# Substitutions in an antibody Fv against an Arthrobacter YdhG-like protein

The site on this YdhG-like domain-containing protein from Arthrobacter posed a problem of charge. Its loops, strands and helices set many acidic side chains near several basic ones, and a binder had to repay the cost of stripping water from both. All structures and binding effects described here were computed, not measured.

Target sequence: MADTIDEYIGALDEGLKEAAAKARRVIDAGLPEAESRMWHGHPVWFLDGEPVALLKAYSKYVTFGLWKGQQIKDPSGKLEAGSRRMASVKLASEQYVDEQLFADWLRQARELEQES

Starting Fv: VH: DVQLQESGPSLVKPSQTLSLTCSVTGDSVTNGKWSWIRKFPGNRLEYMGYVNYEGDTYYNPSLKSRISITRDTSKNQYYLDLNSVTTEDTATYYCANGGGAYWGQGTLVTVSA VL: DIVLTQSPATLSVTPGNSVSLSCRASQSVKLALHWYQQKSHESPRLLIKAATTLLSGIPSRFSGSGSGTDFTLSINSVETEDFGMYFCQQSFRQPKTFGGGTKLEIK

In silico complex, binder last:
Amino acid sequence: MADTIDEYIGALDEGLKEAAAKARRVIDAGLPEAESRMWHGHPVWFLDGEPVALLKAYSKYVTFGLWKGQQIKDPSGKLEAGSRRMASVKLASEQYVDEQLFADWLRQARELEQES
Amino acid sequence: DVQLQESGPSLVKPSQTLSLTCSVTGDSVTNGKWSWIRKFPGNRLEYMGYVNYEGDTYYNPSLKSRISITRDTSKNQYYLDLNSVTTEDTATYYCANGGGAYWGQGTLVTVSA
Amino acid sequence: DIVLTQSPATLSVTPGNSVSLSCRASQSVKLALHWYQQKSHESPRLLIKAATTLLSGIPSRFSGSGSGTDFTLSINSVETEDFGMYFCQQSFRQPKTFGGGTKLEIK
Repeated sequence: MADTIDEYIGALDEGLKEAAAKARRVIDAGLPEAESRMWHGHPVWFLDGEPVALLKAYSKYVTFGLWKGQQIKDPSGKLEAGSRRMASVKLASEQYVDEQLFADWLRQARELEQES
Repeated sequence: DVQLQESGPSLVKPSQTLSLTCSVTGDSVTNGKWSWIRKFPGNRLEYMGYVNYEGDTYYNPSLKSRISITRDTSKNQYYLDLNSVTTEDTATYYCANGGGAYWGQGTLVTVSA
Repeated sequence: DIVLTQSPATLSVTPGNSVSLSCRASQSVKLALHWYQQKSHESPRLLIKAATTLLSGIPSRFSGSGSGTDFTLSINSVETEDFGMYFCQQSFRQPKTFGGGTKLEIK
């Protein structure tokens, strides 16, 4: 399996590769103090030792997930609630990467970690 | 207004377990992370570990199997147990929230025969 | 472990003058570098998080800069209440580690 995030993204089919690369850049910018690394077979961003954000590729989309995503205010409704506190969005291509919207979600996620 | 306060013995004998309590008011120990940090003579700070909102723990590898951090959500407290102490564990022990914005006042624990 | 090296160990200053305190990391910690003040008989006080973000209630004469491995805490026009120890701390990679501190004292 891929040992680095670069290897993981580089191994994706072209459309998903572009989506993951763009999403990664947005996440890196939104969590500038995060350690990012492969964890459980996909990219994960950690703040202060806690997982905050993930990217995970499937056959037809890349999931951008947030561990505390259900606590994020999202007027767009694009964040889909998952298990526990998580929420995510599916990125079928790079056009699905809404940089301003995702930056706001990441700002809130970062603030949630700083409040704890 | 979040406040943390350490309590426990100030003197512990070598080979015994050092046990401390942090009492939290103004926030729940089920929110975020709750840490233990110690300061040795000579101003060296060491991050010991934390317990998070789900009850999961992280421990500094320098302390290996000697450390345990637990919590009691009904009392809004969390605890440090440090086993098999030596004189090198003499330090001021602090509890703090994970972000470091709130600290207890610190408690000096001396390990001496 | 990531080692943080603070310099100088001691900095003597006359109130009203400005100072800069250095923290160097043994490897990149990106922006996950924080600054604490600890005065005698007090607990550490967080001043700056994530290299540059001043906490609420901290005087604006404090500022932080840097990223990666080289970080600076600046104090413009030092006041008598600013004397004490200053520590940097990284939260990029576990275990979290602290620098050895800089003592700011009256000249």

HC and LC mark the binder's heavy and light chains, and unprefixed residues belong to the target. Numbering is sequential along each chain. Each variant was built on and compared with the reference, the best design up to that point.

## HC K33N + LC K30Y

HC K33 formed a salt bridge with D48, hydrogen-bonded to its backbone and lay against E50, while LC K30 bonded to the A34 backbone. The variant underperformed badly in silico. It had no reliable pose, and the loss could not be assigned to either lysine.

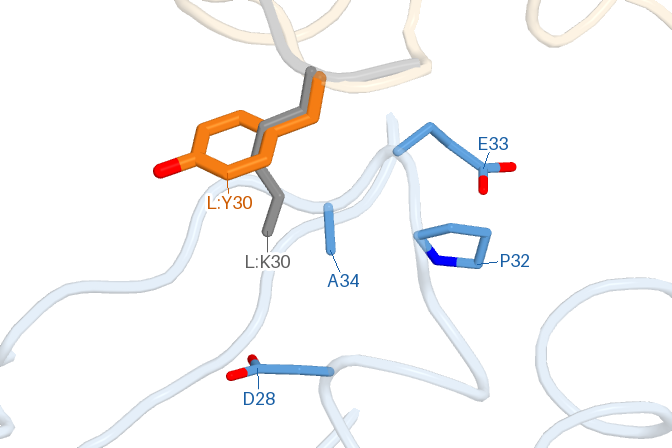
LC K30Y overlaid on the earlier pose near D28, P32, E33 and A34, with the old side chain gray, the new one orange and the target blue. Dashes in these pictures mark polar contacts in a single prediction; the text goes by what most predictions agree on, which may be fewer bonds.

## LC A32S

LC A32 rested against E33. Serine was predicted to diminish binding. It gained a hydrogen bond to the E33 backbone, but LC L31 lost P32 and E33, and LC S91 lost D48, so the bond may have cost neighboring packing.

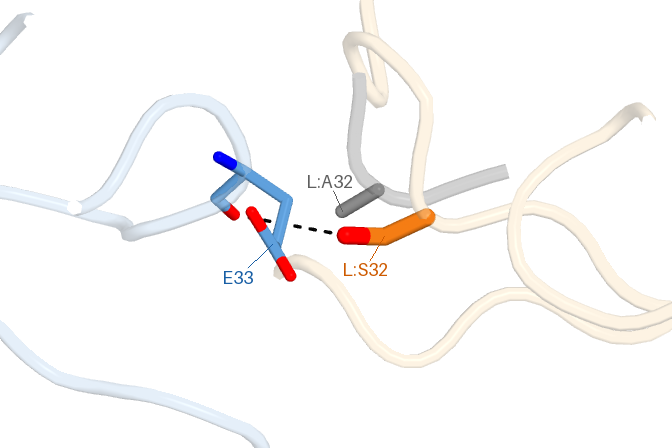
LC A32S beside E33.

## LC A50M + Q94H

LC A50 grazed E33 and R110, and LC Q94 lay against G49. Together, the substitutions were expected to hurt severely. No dependable pose emerged, leaving crowding by either larger residue a conjecture.

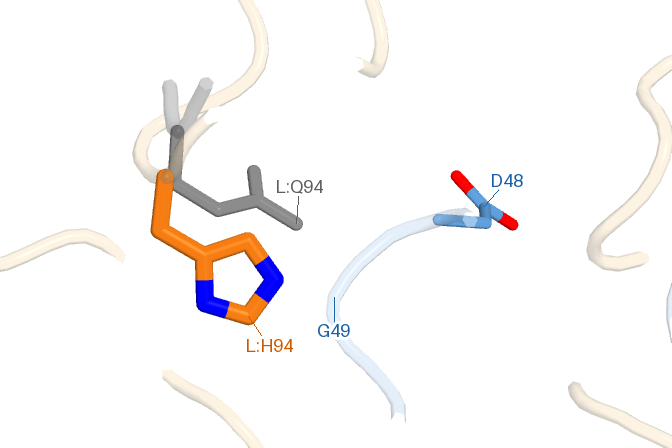
LC Q94H with D48 and G49.

## HC D56N

HC D56, in CDR-H2, had no stable target contact. The variant outperformed the reference in silico and replaced it. Asparagine made no stable contact either, so the contacts did not explain the gain. Removing a negative charge near an acidic surface may have eased repulsion.

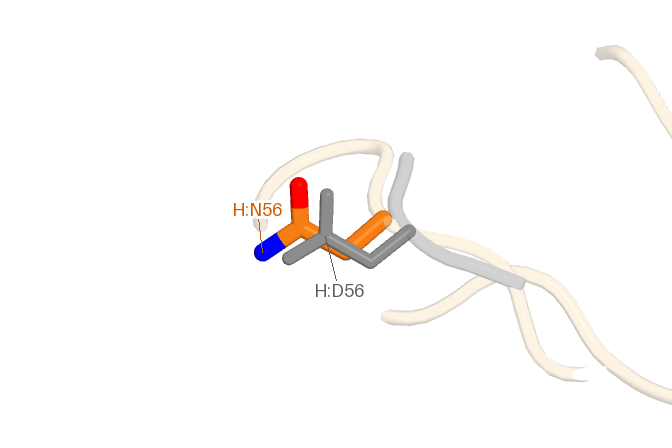
HC D56N, with no target residue near enough to draw.

## HC T30G + LC K30S

HC T30 brushed R85, and LC K30 bonded to the A34 backbone. This pair was predicted to diminish binding. Glycine still brushed R85, while serine bonded to the P32 backbone instead. Losing lysine's reach or charge may have mattered, although glycine could also have loosened CDR-H1.

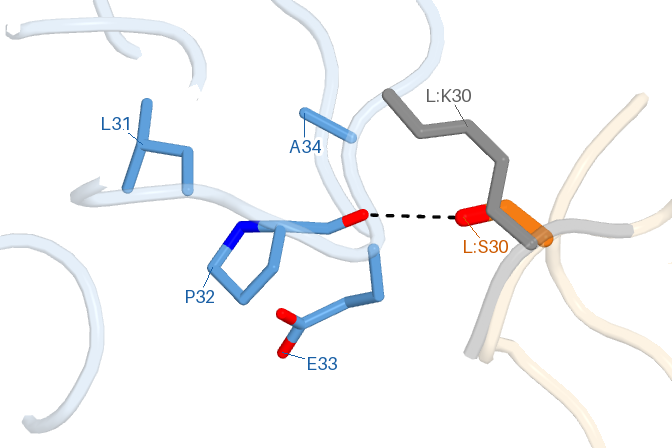
LC K30S with L31, P32, E33 and A34.

## LC A32S with HC N56 in place

In this reference, LC A32 only skimmed E33. Serine again underperformed in silico. The bond to the E33 backbone returned, as did the loss of packing between LC S91 and D48, supporting the idea that the hydroxyl disturbed the local fit.

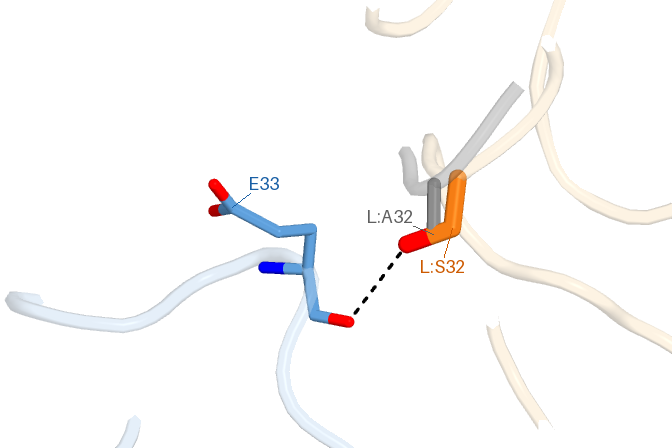
LC A32S next to E33.

## HC E54D + G99N

HC E54 formed a salt bridge with R84, and HC G99 shared a backbone hydrogen bond with S116. The combination was expected to hurt. Asparagine kept that bond, packed against S116 and added bonds to the Q114 and S116 backbones. Aspartate, perhaps too short, lost R84, while HC N52 and HC Y53 lost packing with E50 and K68, respectively. The CDR-H2 losses may have outweighed the gains.

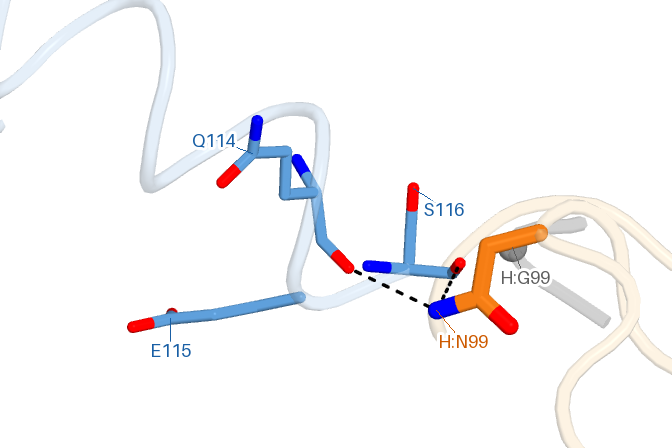
HC G99N with Q114, E115 and S116.

## HC Y53E

HC Y53 lay against K68 and R85. Glutamate left predicted binding about unchanged and was not kept. It formed salt bridges with both residues and still packed against R85, but HC G99 lost its bond to S116. Charge pairing apparently only offset what was given up.

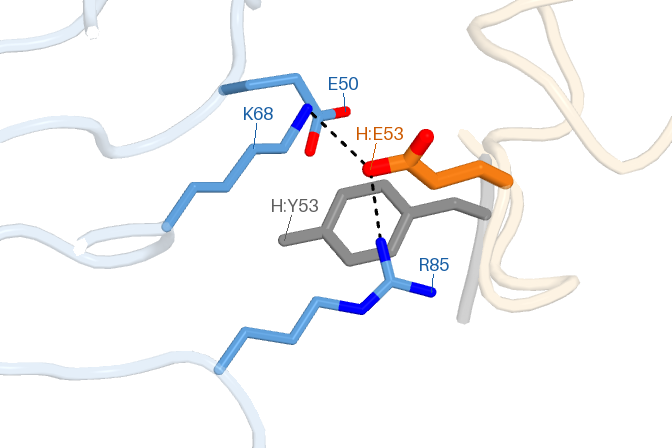
HC Y53E with E50, K68 and R85.

## HC N52Y + Y53E

HC N52 touched and hydrogen-bonded to E50, next to HC Y53 on K68 and R85. Changing both was predicted to boost binding, and this variant became the reference. HC Y52 packed against E50 and reached E113 with a hydrogen bond. HC E53 paired with K68 and R85, and HC E54 switched from R84 to R85. Since HC Y53E alone was neutral, the longer tyrosine probably tipped the balance, independently or with the glutamate.

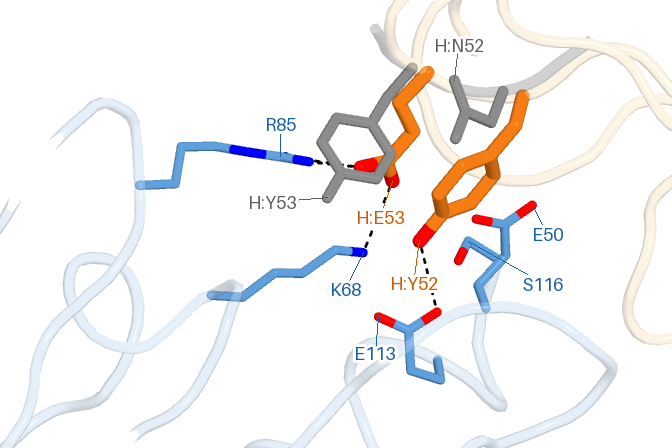
HC N52Y + Y53E with E50, K68, R85, E113 and S116.

## HC Y50T + LC A50E

HC Y50 packed against and hydrogen-bonded to E50, while LC A50 grazed R110. The variant underperformed by a wide margin in silico. Threonine made no lasting contact, and nearby HC residues lost contacts with E50, E113 and K68. Glutamate gained a salt bridge with R110 and a bond to Q114 but pressed against the like-charged E33. Both the missing ring and repulsion were plausible causes.

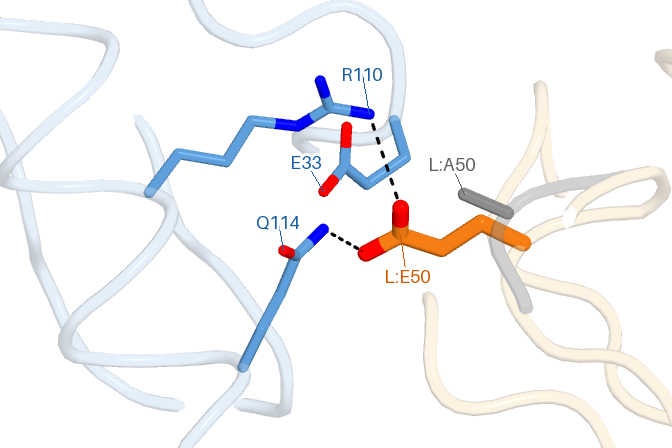
LC A50E with E33, R110 and Q114.

## HC G32D + LC R93V

HC G32 hardly reached S116, whereas LC R93 lay along E35 in a salt bridge. The pair was predicted to diminish binding sharply. No trustworthy pose was found. Valine could not pair with E35, but the added aspartate may have shared the blame.

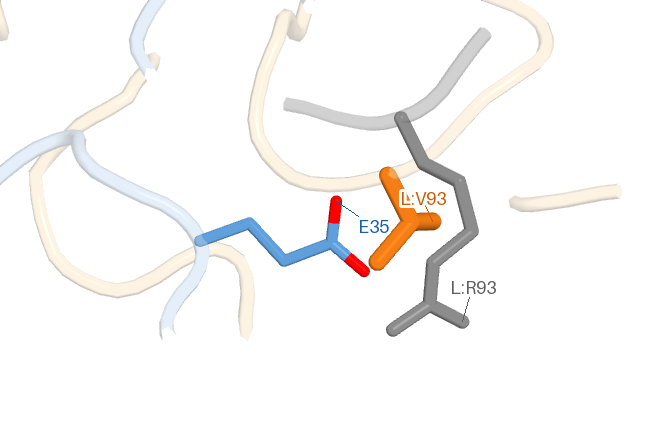
LC R93V beside E35.

## LC K96H

LC K96 packed against D48 and formed a salt bridge with it. Histidine was expected to hurt. It retained the packing without the bridge, suggesting that a shorter, mostly neutral side chain served this carboxylate poorly.

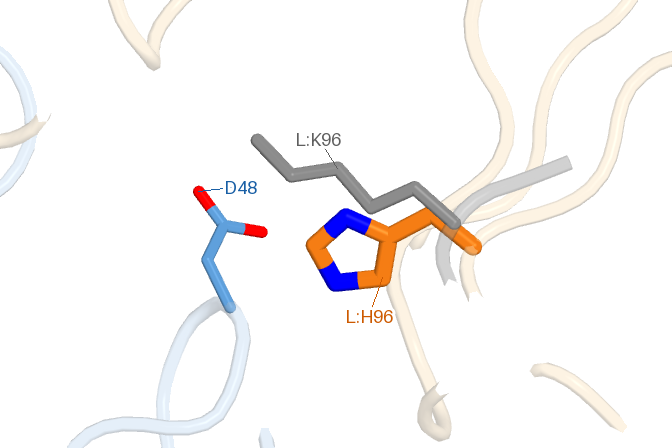
LC K96H beside D48.

## HC K33R + G99Y

HC K33 engaged the charge and backbone of D48 and touched E50, while HC G99 bonded to the S116 backbone. This variant outperformed in silico and was carried forward as the reference. Arginine kept the D48 interactions and added a bond to the L47 backbone, though it left E50. Tyrosine traded the S116 bond for packing against Q114. Either arginine's extra hydrogen-bond donors or the ring's surface could have supplied the gain.

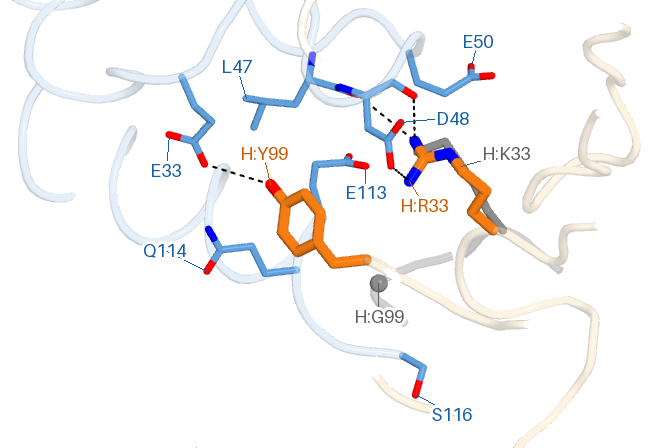
HC K33R + G99Y with E33, L47, D48, E50, E113, Q114 and S116.

## HC Y99V + LC A50D

HC Y99 rested on Q114, and LC A50 skimmed R110. A large drop in binding was predicted. Valine still touched Q114, and HC R33 gained E50 packing and an E113 salt bridge, but aspartate sat against E33. Repulsion there was a likely cause, though the smaller valine may have contributed.

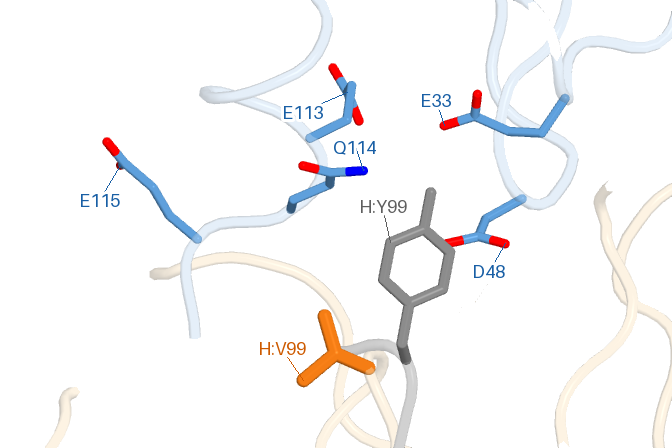
HC Y99V with E33, D48, E113, Q114 and E115.

## LC K30V

LC K30, in CDR-L1, hydrogen-bonded to the A34 backbone. Valine was expected to hurt greatly. The complex had no credible pose. This single substitution suggested a need for lysine's long, charged hydrogen-bond donor, consistent with the paired tyrosine and serine variants.

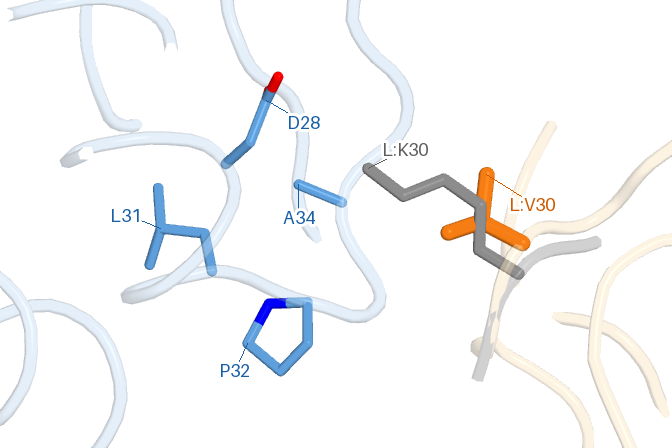
LC K30V with D28, L31, P32 and A34.

## HC Y50H + LC S91H

HC Y50 held E50 through packing and a hydrogen bond, and LC S91 touched D48. The histidine pair underperformed in silico. HC H50 scarcely reached E50, LC H91 only brushed E33 and D48, and LC K96 lost its D48 packing. Either substitution could have loosened the fit around this acidic stretch.

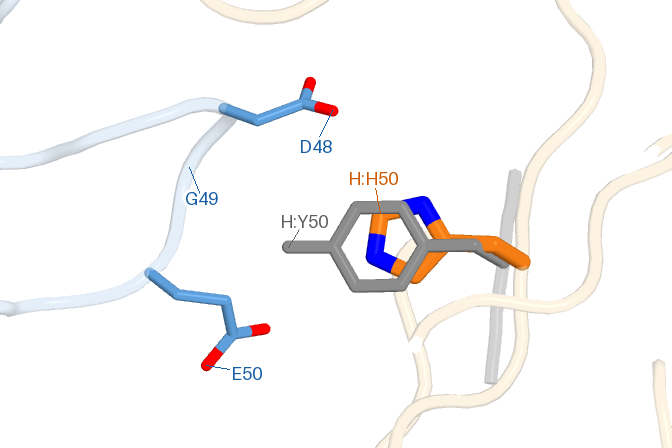
HC Y50H with D48, G49 and E50.

## LC R93Y

LC R93, in CDR-L3, packed and paired with E35. Tyrosine was predicted to diminish binding severely. As with the valine variant, no convincing pose emerged, suggesting that bulk could not replace the positive charge.

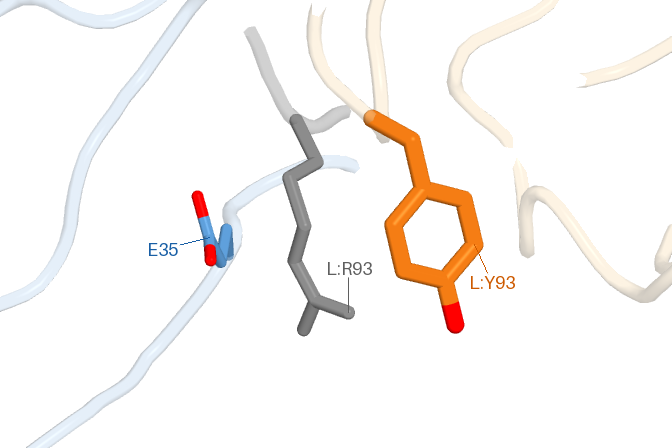
LC R93Y beside E35.

## LC K49G

The framework residue LC K49 made only glancing contact with Q114. With glycine, the variant underperformed heavily in silico. There was no reliable pose, and so faint a contact did not explain the loss. The lysine may have supplied long-range attraction or supported neighboring loops.

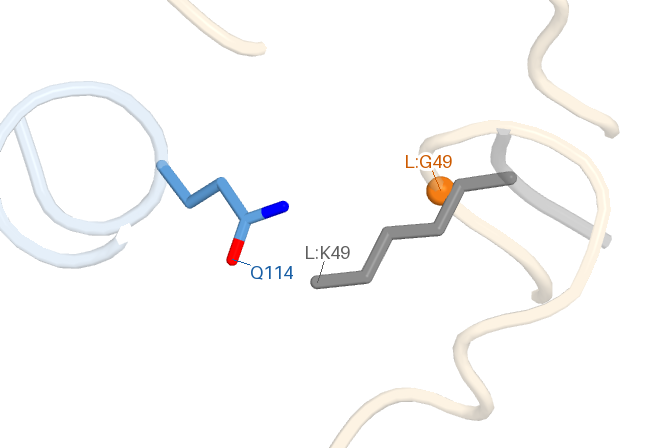
LC K49G near Q114.

## The final reference

The best design carried HC K33R + N52Y + Y53E + D56N + G99Y and an unchanged LC. It far outperformed the start in silico, with a confidently modelled interface. In that model, HC N56 bonded to E50, HC Y52 also bonded to K68, HC D27 bonded to S116, and HC E54 paired with both R84 and R85.

Final Fv: VH: DVQLQESGPSLVKPSQTLSLTCSVTGDSVTNGRWSWIRKFPGNRLEYMGYVYEEGNTYYNPSLKSRISITRDTSKNQYYLDLNSVTTEDTATYYCANGYGAYWGQGTLVTVSA VL: DIVLTQSPATLSVTPGNSVSLSCRASQSVKLALHWYQQKSHESPRLLIKAATTLLSGIPSRFSGSGSGTDFTLSINSVETEDFGMYFCQQSFRQPKTFGGGTKLEIK

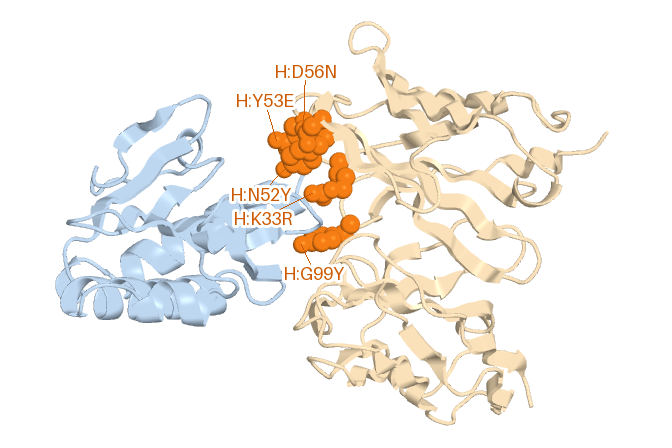
The final complex, with the target pale blue, the binder pale orange and side chains that differ from the start as orange spheres.

## What the target wanted from a binder

The predictions favored long, positive side chains along the acidic face: LC R93 at E35, LC K96 and HC R33 at D48, and LC K30 at the A34 backbone. LC K49 was also favored despite little direct contact. Glutamates at HC 53 and 54 suited the basic K68, R84 and R85 patch, while HC 56, near E50, did better as a neutral amide.

Tyrosines at HC 50 and 52 covered E50 and offered hydrogen bonds, and HC Y99 covered Q114. The support for these rings and for HC R33 came from paired substitutions.

The predictions argued against removing the LC's positive charges at these positions or adding a hydroxyl at LC 32. More tentatively, they disfavored bulk or acid at LC 50, beside E33. A new hydrogen bond or salt bridge was no assurance of better predicted binding when neighboring contacts were lost.